The target was a cupin from a Bacillota bacterium, and the binder was an antibody Fv directed at a patch of its β-strands and adjoining loops. All structures and binding effects described here were predicted by computation, not measured.

Target sequence: MKKFPEFIRNEKNRVPDAPEGMEGFVFDGADGSQVVLWENSSGGSVGLHSHDYWEYCYVLDGVYEGIVDGKPVTLGPGDECVIPPGVPHEGKHSANYRALDIFGGQRVKR

Starting binder: VH: EVQLVESGGGLVQPGGSLRLSCAASGLTFSSYWMRWVRQAPGKGLEWVSLISRSGSTDYADSVKGRFIISRHNSKNILYLQMNSLRAEDTAVYFCARQSQSGGLDVWGQGTAVTVSA VL: DIQLTQSPSFLSASVGDRVTITCRASQGIGIWLAWYQQKPGRAPKLLIYAASILQSGVPSRFSGSGSGTVFTLTISSLQPEDFATYYCQQHSFFRLTFGQGTKLEIK

In silico complex, binder last:
Amino acid sequence: MKKFPEFIRNEKNRVPDAPEGMEGFVFDGADGSQVVLWENSSGGSVGLHSHDYWEYCYVLDGVYEGIVDGKPVTLGPGDECVIPPGVPHEGKHSANYRALDIFGGQRVKR
Amino acid sequence: EVQLVESGGGLVQPGGSLRLSCAASGLTFSSYWMRWVRQAPGKGLEWVSLISRSGSTDYADSVKGRFIISRHNSKNILYLQMNSLRAEDTAVYFCARQSQSGGLDVWGQGTAVTVSA
Amino acid sequence: DIQLTQSPSFLSASVGDRVTITCRASQGIGIWLAWYQQKPGRAPKLLIYAASILQSGVPSRFSGSGSGTVFTLTISSLQPEDFATYYCQQHSFFRLTFGQGTKLEIK
Repeated sequence: MKKFPEFIRNEKNRVPDAPEGMEGFVFDGADGSQVVLWENSSGGSVGLHSHDYWEYCYVLDGVYEGIVDGKPVTLGPGDECVIPPGVPHEGKHSANYRALDIFGGQRVKR
Repeated sequence: EVQLVESGGGLVQPGGSLRLSCAASGLTFSSYWMRWVRQAPGKGLEWVSLISRSGSTDYADSVKGRFIISRHNSKNILYLQMNSLRAEDTAVYFCARQSQSGGLDVWGQGTAVTVSA
Repeated sequence: DIQLTQSPSFLSASVGDRVTITCRASQGIGIWLAWYQQKPGRAPKLLIYAASILQSGVPSRFSGSGSGTVFTLTISSLQPEDFATYYCQQHSFFRLTFGQGTKLEIK
């Protein structure tokens, strides 16, 4: 599995309490936004949910299969998805999954 | 108007090689996942290979290590290099576009490959 | 790989009939199921994607339903042009499989 460069993989930025096989590195924006860089070695899923801020997802490796606002999306390397505030979404990702998520709010508490 | 046109099929001996081409028109080719699907005479459909928009690939187990999918985005051409051909590779080969919703919404008419001594 | 089993494999029916074809997946696939029509010597044609969404240009007599492991394709009133072979298809990440097909013939 391809890994992000060492300066991204700083332990002080590690997403706490990530499920086994999942690693993330979070960077806070001054405006209250967050960027999370995911390295997920095993497959997983995120159940149906919504949040009150925007989400942008860009897939670097692996595949994401999701349902966003009731519509199916399949994202592989180089694909992107934008999720507006309040929009229900759920999905799963393959093993060896790397992605960039940008949130217009605080997705990760630390 | 979106069109996919396969070419390069023919008769080849076992152990031989063949390269299929799929010319795409009327679409932003670089934005789509592309697949090869084959159908042996009188049989059902069988997925062969995939290439994502960024060039990531996967293959059916029956062809892995022998077939190589590739794409030339600026020429709007999808390729399938078939090596070490076997009789069981005899089929009509279709190229197909995968929509973001997951369905194969555009198909070519197919090109026939016959592997026989 | 996920196996898709269609039933029946062969169906004989008359113009005007309502027919149903079933596709069963070996494990749950959510709504990630598509249906295709194929006539002899021609490429398959997408009818339904995401289990129930009708592809643009497909007549409304075609409909799909189901989720998880069991899915159906229904043709509400058969027309002469509907006699063909029908395939279900799923994908899981990069991998993709088809059902074995259901041949629909005129009675």

Heavy- and light-chain residues carry the prefixes H: and L:, target residues carry none, and numbering runs sequentially along each chain. The site comprised strand residues E65, G66, P72 to L75, G78 to E80, K92 and H93, with loop residues V63, G76, P77 and S94. Each mutant was compared with the parent sequence, meaning the best design up to that point.

The first mutant, H:G103A, added a methyl group to a CDR-H3 glycine that made no steady contact with the target. There was reason to expect weaker binding, and the mutation was dropped. Alanine made no steady contact either, so the effect was presumably indirect. H:W33 exchanged packing on V63 for packing on P77, H:S54 lost its packing on P77, and the H:S101 backbone gained a hydrogen bond to T74.

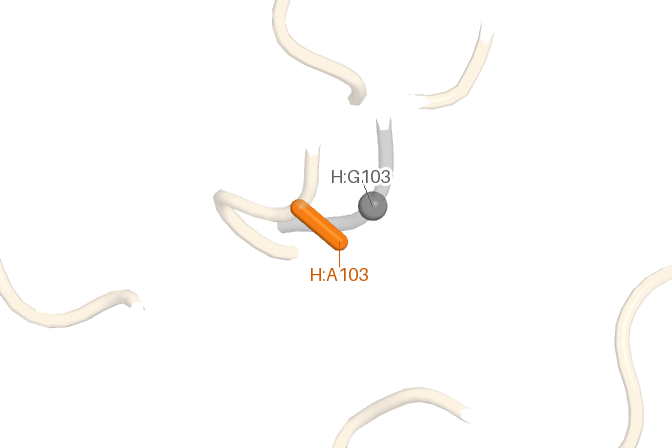
H:G103A, with no target residue near enough to draw; close-ups show the old side chain in gray, the new in orange and target residues in blue. These views use one predicted model apiece and draw its polar contacts as dashes; the discussion ignores those that don't recur across predictions.

In H:W33F + H:Q100T, the original CDR-H1 tryptophan had lain against V63, T74 and G76 and hydrogen-bonded to D79, while the CDR-H3 glutamine had bonded backbone to backbone with T74. This pair was predicted to fall far short of the parent sequence. No reliable binding geometry emerged. Phenylalanine lacks the indole NH that can donate a bond to D79, a plausible cost, although the threonine may have contributed.

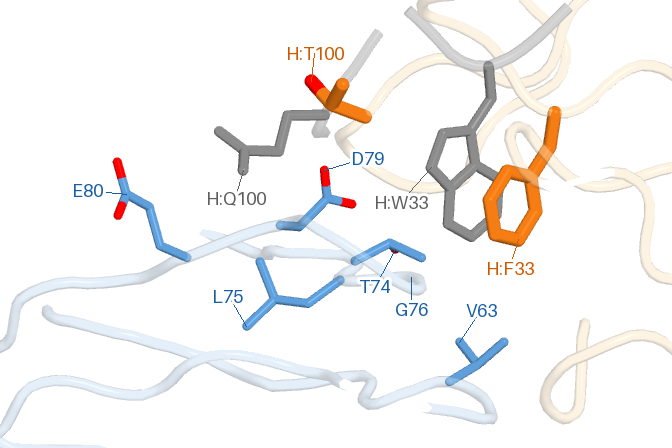
H:W33F + H:Q100T, with V63, T74, L75, G76, D79 and E80.

H:S52Y + L:I31L replaced a CDR-H2 serine that only grazed P77 and a CDR-L1 isoleucine that rested on I67. After these mutations, predicted affinity was higher, and both entered the parent sequence. H:Y52 covered V63, G76 and P77, whereas L:L31 hardly reached I67. H:W33 gained contact with L75, L:W32 with I67, and H:S54 formed a bond between its backbone and that of P77, although L:F94 lost its packing on V63. An aromatic face suits a surface of valine, glycine and proline, so the tyrosine was the likelier contributor, but neither mutation was tested alone.

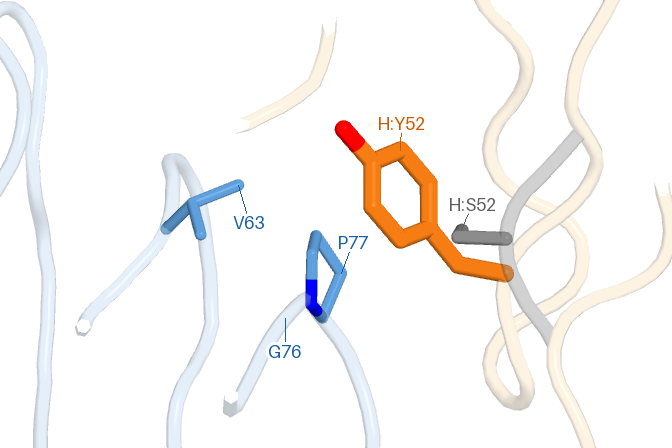
H:S52Y, with V63, G76 and P77.

The variant H:Y52D exchanged the ring lying over V63, G76 and P77 for a short acidic side chain. Its computed affinity decreased sharply, and tyrosine stayed. The complex could not be modelled with confidence. Aspartate probably both uncovered the nonpolar patch and brought an unfavorable charge to it.

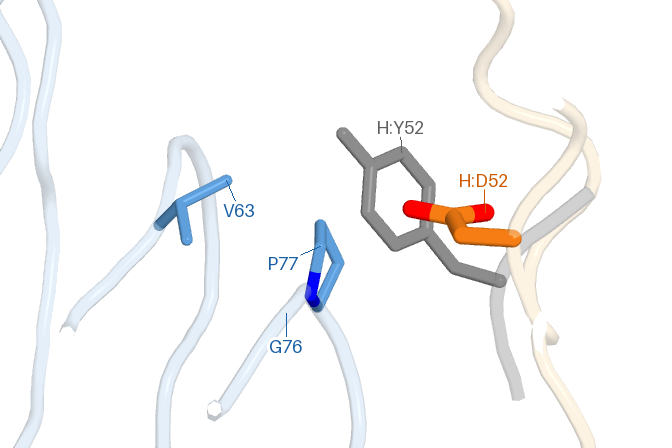
H:Y52D, with V63, G76 and P77.

H:Y52I + H:Q100P altered the same tyrosine along with the glutamine whose backbone paired with T74. Relative to the parent sequence, modelled affinity was greatly lowered, with no dependable pose. Isoleucine is nonpolar but offers no flat face, and proline has no backbone NH to donate. Either could have been responsible.

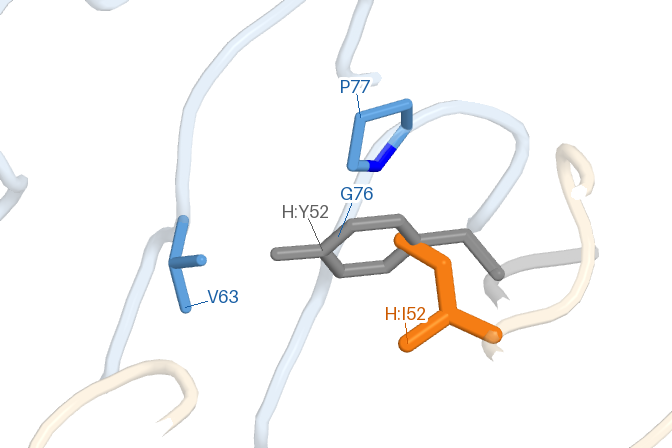
H:Y52I, with V63, G76 and P77.

H:Q100S + L:W32F combined another change at that glutamine with one at the CDR-L1 tryptophan spanning E65, G66, I67 and P72. Following these mutations, predicted binding was much reduced, and they were discarded. Serine preserved the backbone bond to T74, but phenylalanine packed only against E65. The lost coverage pointed to the smaller ring as the main cause, without excluding a role for the glutamine side chain.

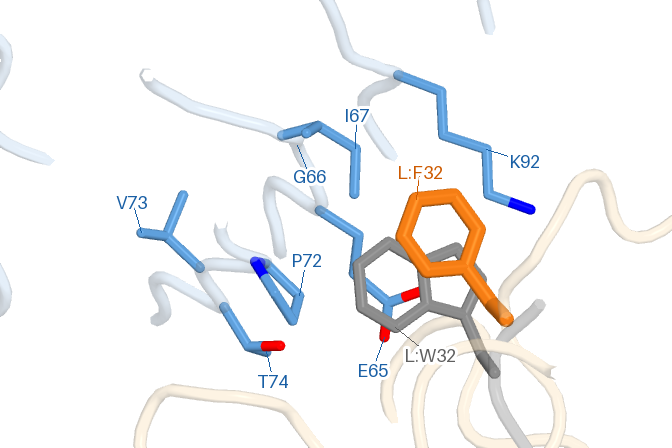
L:W32F, with E65, G66, I67, P72, V73, T74 and K92.

H:Y52H + L:L31Y changed the tyrosine on V63, G76 and P77 and the leucine at the fringe of I67. There was reason to expect far weaker binding, and no trustworthy pose was found. Histidine is smaller and more polar than tyrosine and may have covered the patch poorly. The added bulk in CDR-L1 could also have interfered.

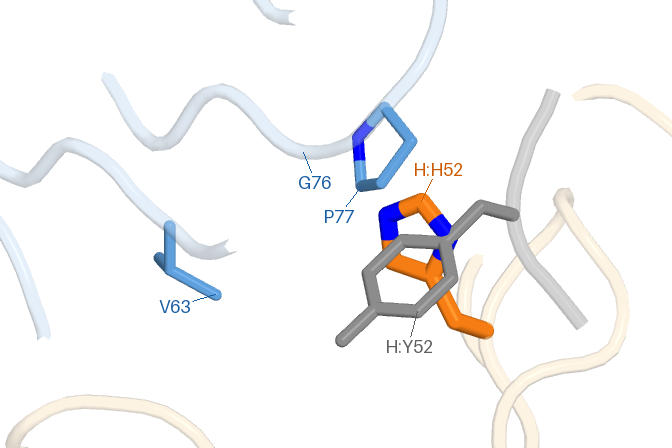
H:Y52H, with V63, G76 and P77.

H:S101A removed the hydroxyl from a CDR-H3 serine that leaned on P72. In the predictions it roughly matched the parent sequence, which was retained. Alanine just brushed P72 and T74, and H:S54 lost a hydrogen bond to the P77 backbone. The hydroxyl of H:S101 apparently contributed little.

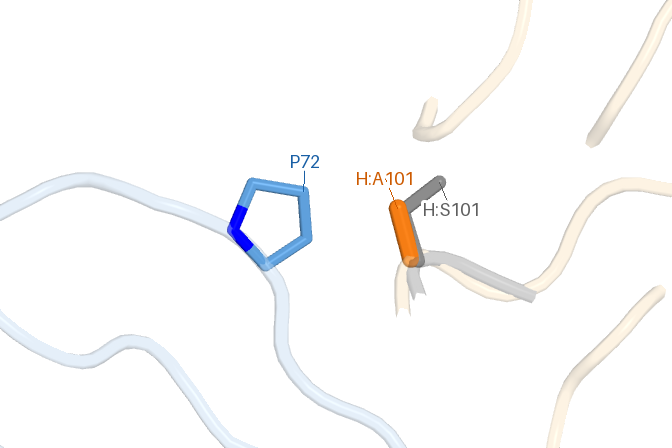
H:S101A, with P72.

H:Y52M + H:Q100L put aliphatic side chains in place of the ring on V63, G76 and P77 and the glutamine paired with T74. After this change, computed affinity was far lower, and the binder had no convincing placement. Flexible methionine may have been a poor substitute for a rigid ring, and leucine gave up glutamine's polar amide. Their effects could not be separated.

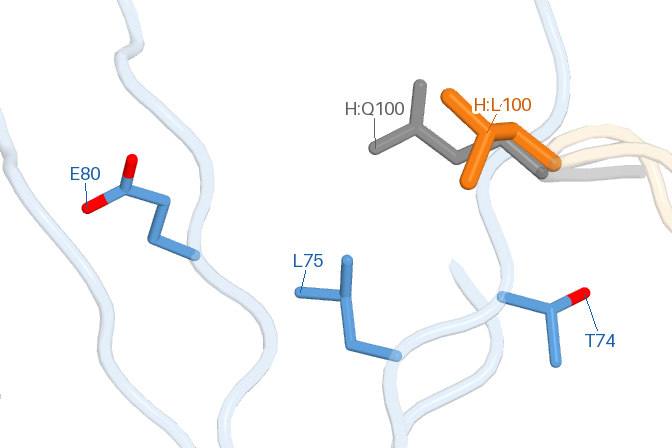
H:Q100L, with T74, L75 and E80.

H:G103A was then made in the parent sequence carrying H:S52Y + L:I31L, where the glycine still had no steady target contact. The variant's predicted affinity increased, and the mutation was carried forward. Alanine again formed no lasting contact, and L:W32 lost its packing on I67, so the contacts did not explain the gain. Alanine may have restricted the loop in a way that suited this background but not the starting one. A mutation's value evidently need not transfer between parents.

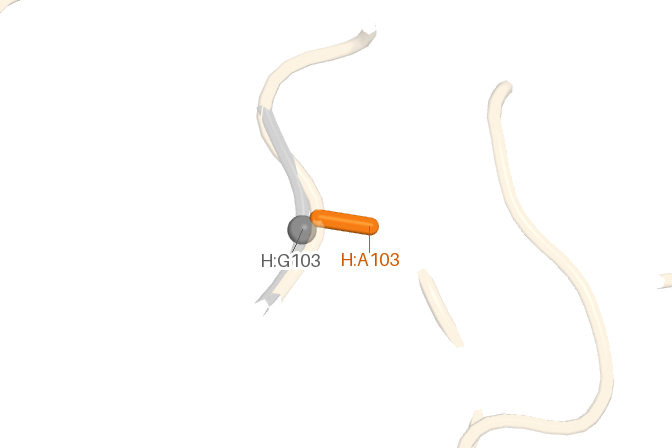
H:G103A, with no target residue close enough to be drawn.

H:W33Y acted on the tryptophan that now packed against V63, T74, L75, G76 and D79 and hydrogen-bonded to D79. Relative to the parent sequence, modelled affinity was lowered steeply, and no credible pose remained. This single mutation isolated the importance of H:W33. Tyrosine is aromatic and can donate a hydrogen bond, but like phenylalanine it probably could not reproduce the breadth and donor position of the indole.

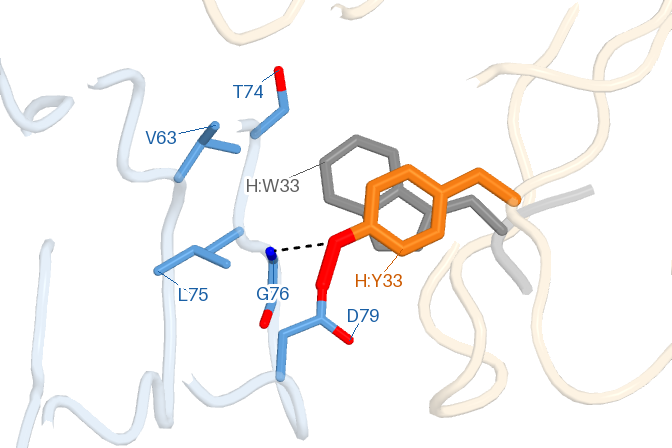
H:W33Y, with V63, T74, L75, G76 and D79.

H:S101F placed a large ring where serine had been lightly touching P72 and T74. Following the mutation, predicted binding was reduced, and serine was kept. Phenylalanine did pack against P72, so an added contact did not ensure an improvement. Since alanine had been tolerated, the extra bulk may have been awkward for the loop.

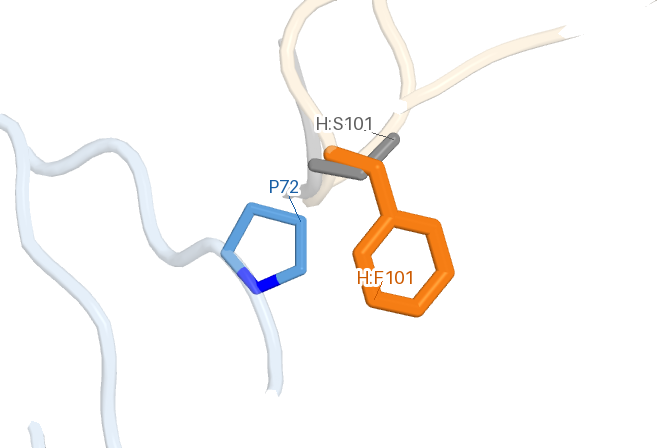
H:S101F, with P72.

H:S99P + L:S92D changed a CDR-H3 serine with no steady target contact and a CDR-L3 serine that skimmed E65. There was reason to expect stronger binding, and both mutations joined the parent sequence. Proline made no steady contact, and aspartate remained marginal to E65, but H:Q100 now packed on L75 and hydrogen-bonded to the E80 backbone. Proline may have stiffened the loop and positioned its neighbor. An aspartate near a glutamate offered no obvious benefit, although the individual contributions were unresolved.

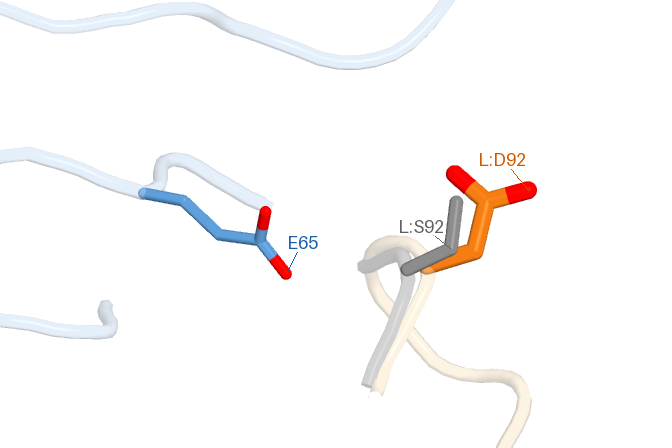
L:S92D, with E65.

H:Y52M + H:S54D altered two CDR-H2 residues, the tyrosine over V63, G76 and P77 and the serine that packed on P77 and hydrogen-bonded to its backbone. The pair was predicted to underperform the parent sequence by a wide margin. Both new residues packed only on P77, and the serine's hydrogen bonds were gone. H:S56 lost P77 and H:Q100 lost L75 and E80, while L:W32 picked up V73 and L:F94 picked up V63. A loosened hold on the P77 loop was the likely cause, perhaps worsened by an added acid near D79.

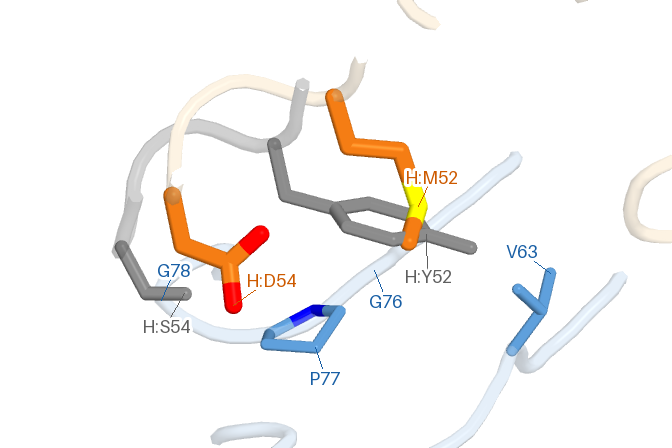
H:Y52M + H:S54D, with V63, G76, P77 and G78.

H:S101G + L:F94L replaced two peripheral residues, the serine near P72 and T74 and a CDR-L3 phenylalanine that scarcely met V63. After these mutations, computed affinity was much lower, and neither was kept. The glycine backbone bonded to T74, leucine packed on V63, and L:W32 gained contact with T74 and a hydrogen bond to E65. However, H:Q100 lost its backbone pairing with T74, H:W33 lost V63, L:W32 lost G66, and L:D92 came close to the like charge of E65. A more flexible CDR-H3, a smaller residue in CDR-L3, or both may have shifted the interface.

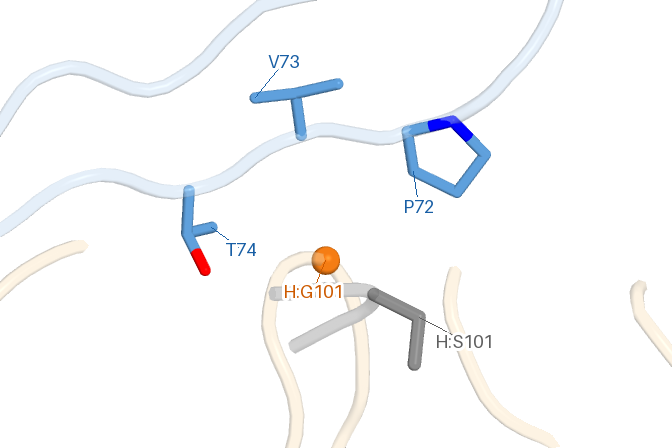
H:S101G, with P72, V73 and T74.

H:Y52D was made again in the current parent sequence, whose tyrosine still covered V63, G76 and P77. The variant's predicted affinity decreased greatly, once more without a reliable pose. The intervening gains had apparently not made a charge on this patch tolerable.

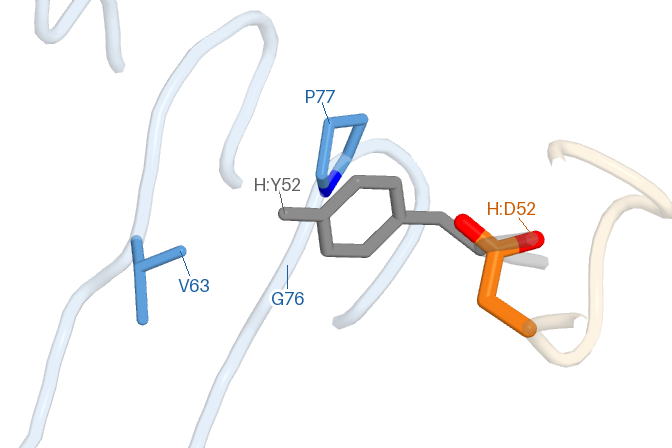
H:Y52D, with V63, G76 and P77.

L:F94Y added a hydroxyl to the ring at the edge of V63. Modelled affinity was neither appreciably raised nor lowered, and phenylalanine stayed. Tyrosine made the same glancing contact, suggesting that the hydroxyl found neither a partner nor an obstacle.

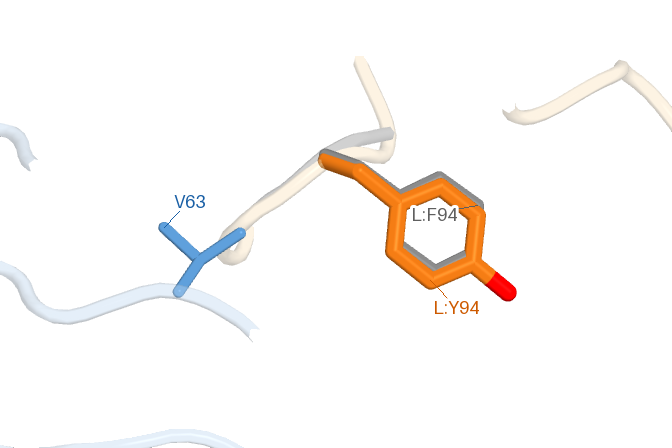
L:F94Y, with V63.

H:Y52L + H:G102S changed the tyrosine on V63, G76 and P77 and a CDR-H3 glycine that lay just within reach of T74. Following these mutations, predicted binding was severely reduced, and the pose was uncertain. Leucine may have lacked the necessary flat surface, or serine may have disturbed a turn that needed glycine.

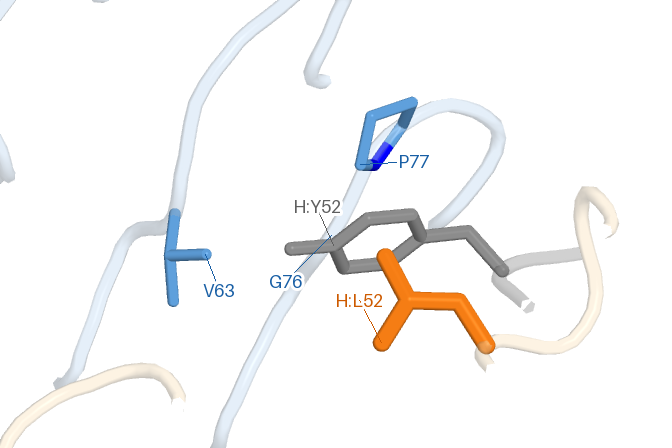
H:Y52L, with V63, G76 and P77.

The best design overall carried H:S52Y + H:S99P + H:G103A + L:I31L + L:S92D. It had a confidently modelled interface and was predicted to bind far better than the starting antibody.

Final binder: VH: EVQLVESGGGLVQPGGSLRLSCAASGLTFSSYWMRWVRQAPGKGLEWVSLIYRSGSTDYADSVKGRFIISRHNSKNILYLQMNSLRAEDTAVYFCARQPQSGALDVWGQGTAVTVSA VL: DIQLTQSPSFLSASVGDRVTITCRASQGIGLWLAWYQQKPGRAPKLLIYAASILQSGVPSRFSGSGSGTVFTLTISSLQPEDFATYYCQQHDFFRLTFGQGTKLEIK

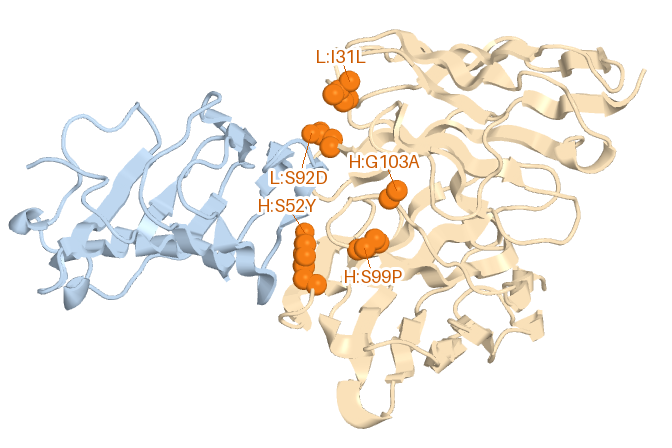
The whole final complex, with the target in pale blue, the binder in pale orange and side chains that differ from the start as orange spheres.

For this target, the predictions favored broad aromatic side chains laid across the strands and loops. H:W33 covered V63 and T74 to G76 while bonding to D79, and H:Y52 covered V63, G76 and P77. L:W32 lay over E65, G66 and P72, and L:F93, which was never varied, reached V63, E65 and K92 to S94. Polar contacts completed the interface: H:R53 formed a salt bridge with D79, H:S54 bonded to the P77 backbone, L:H91 bonded to E65, and H:Q100 bonded to T74 and the E80 backbone.

The predictions also favored serine or alanine at H:101 and phenylalanine or tyrosine at L:94. Alanine at H:103 helped in one background only, and proline at H:99 helped as part of a pair. They argued against shrinking either tryptophan, placing a bulky ring at H:101 or replacing H:Y52, above all with an acid. Of these warnings, those for H:W33, H:S101 and the acid at H:52 rested on single mutations, and the rest on combinations.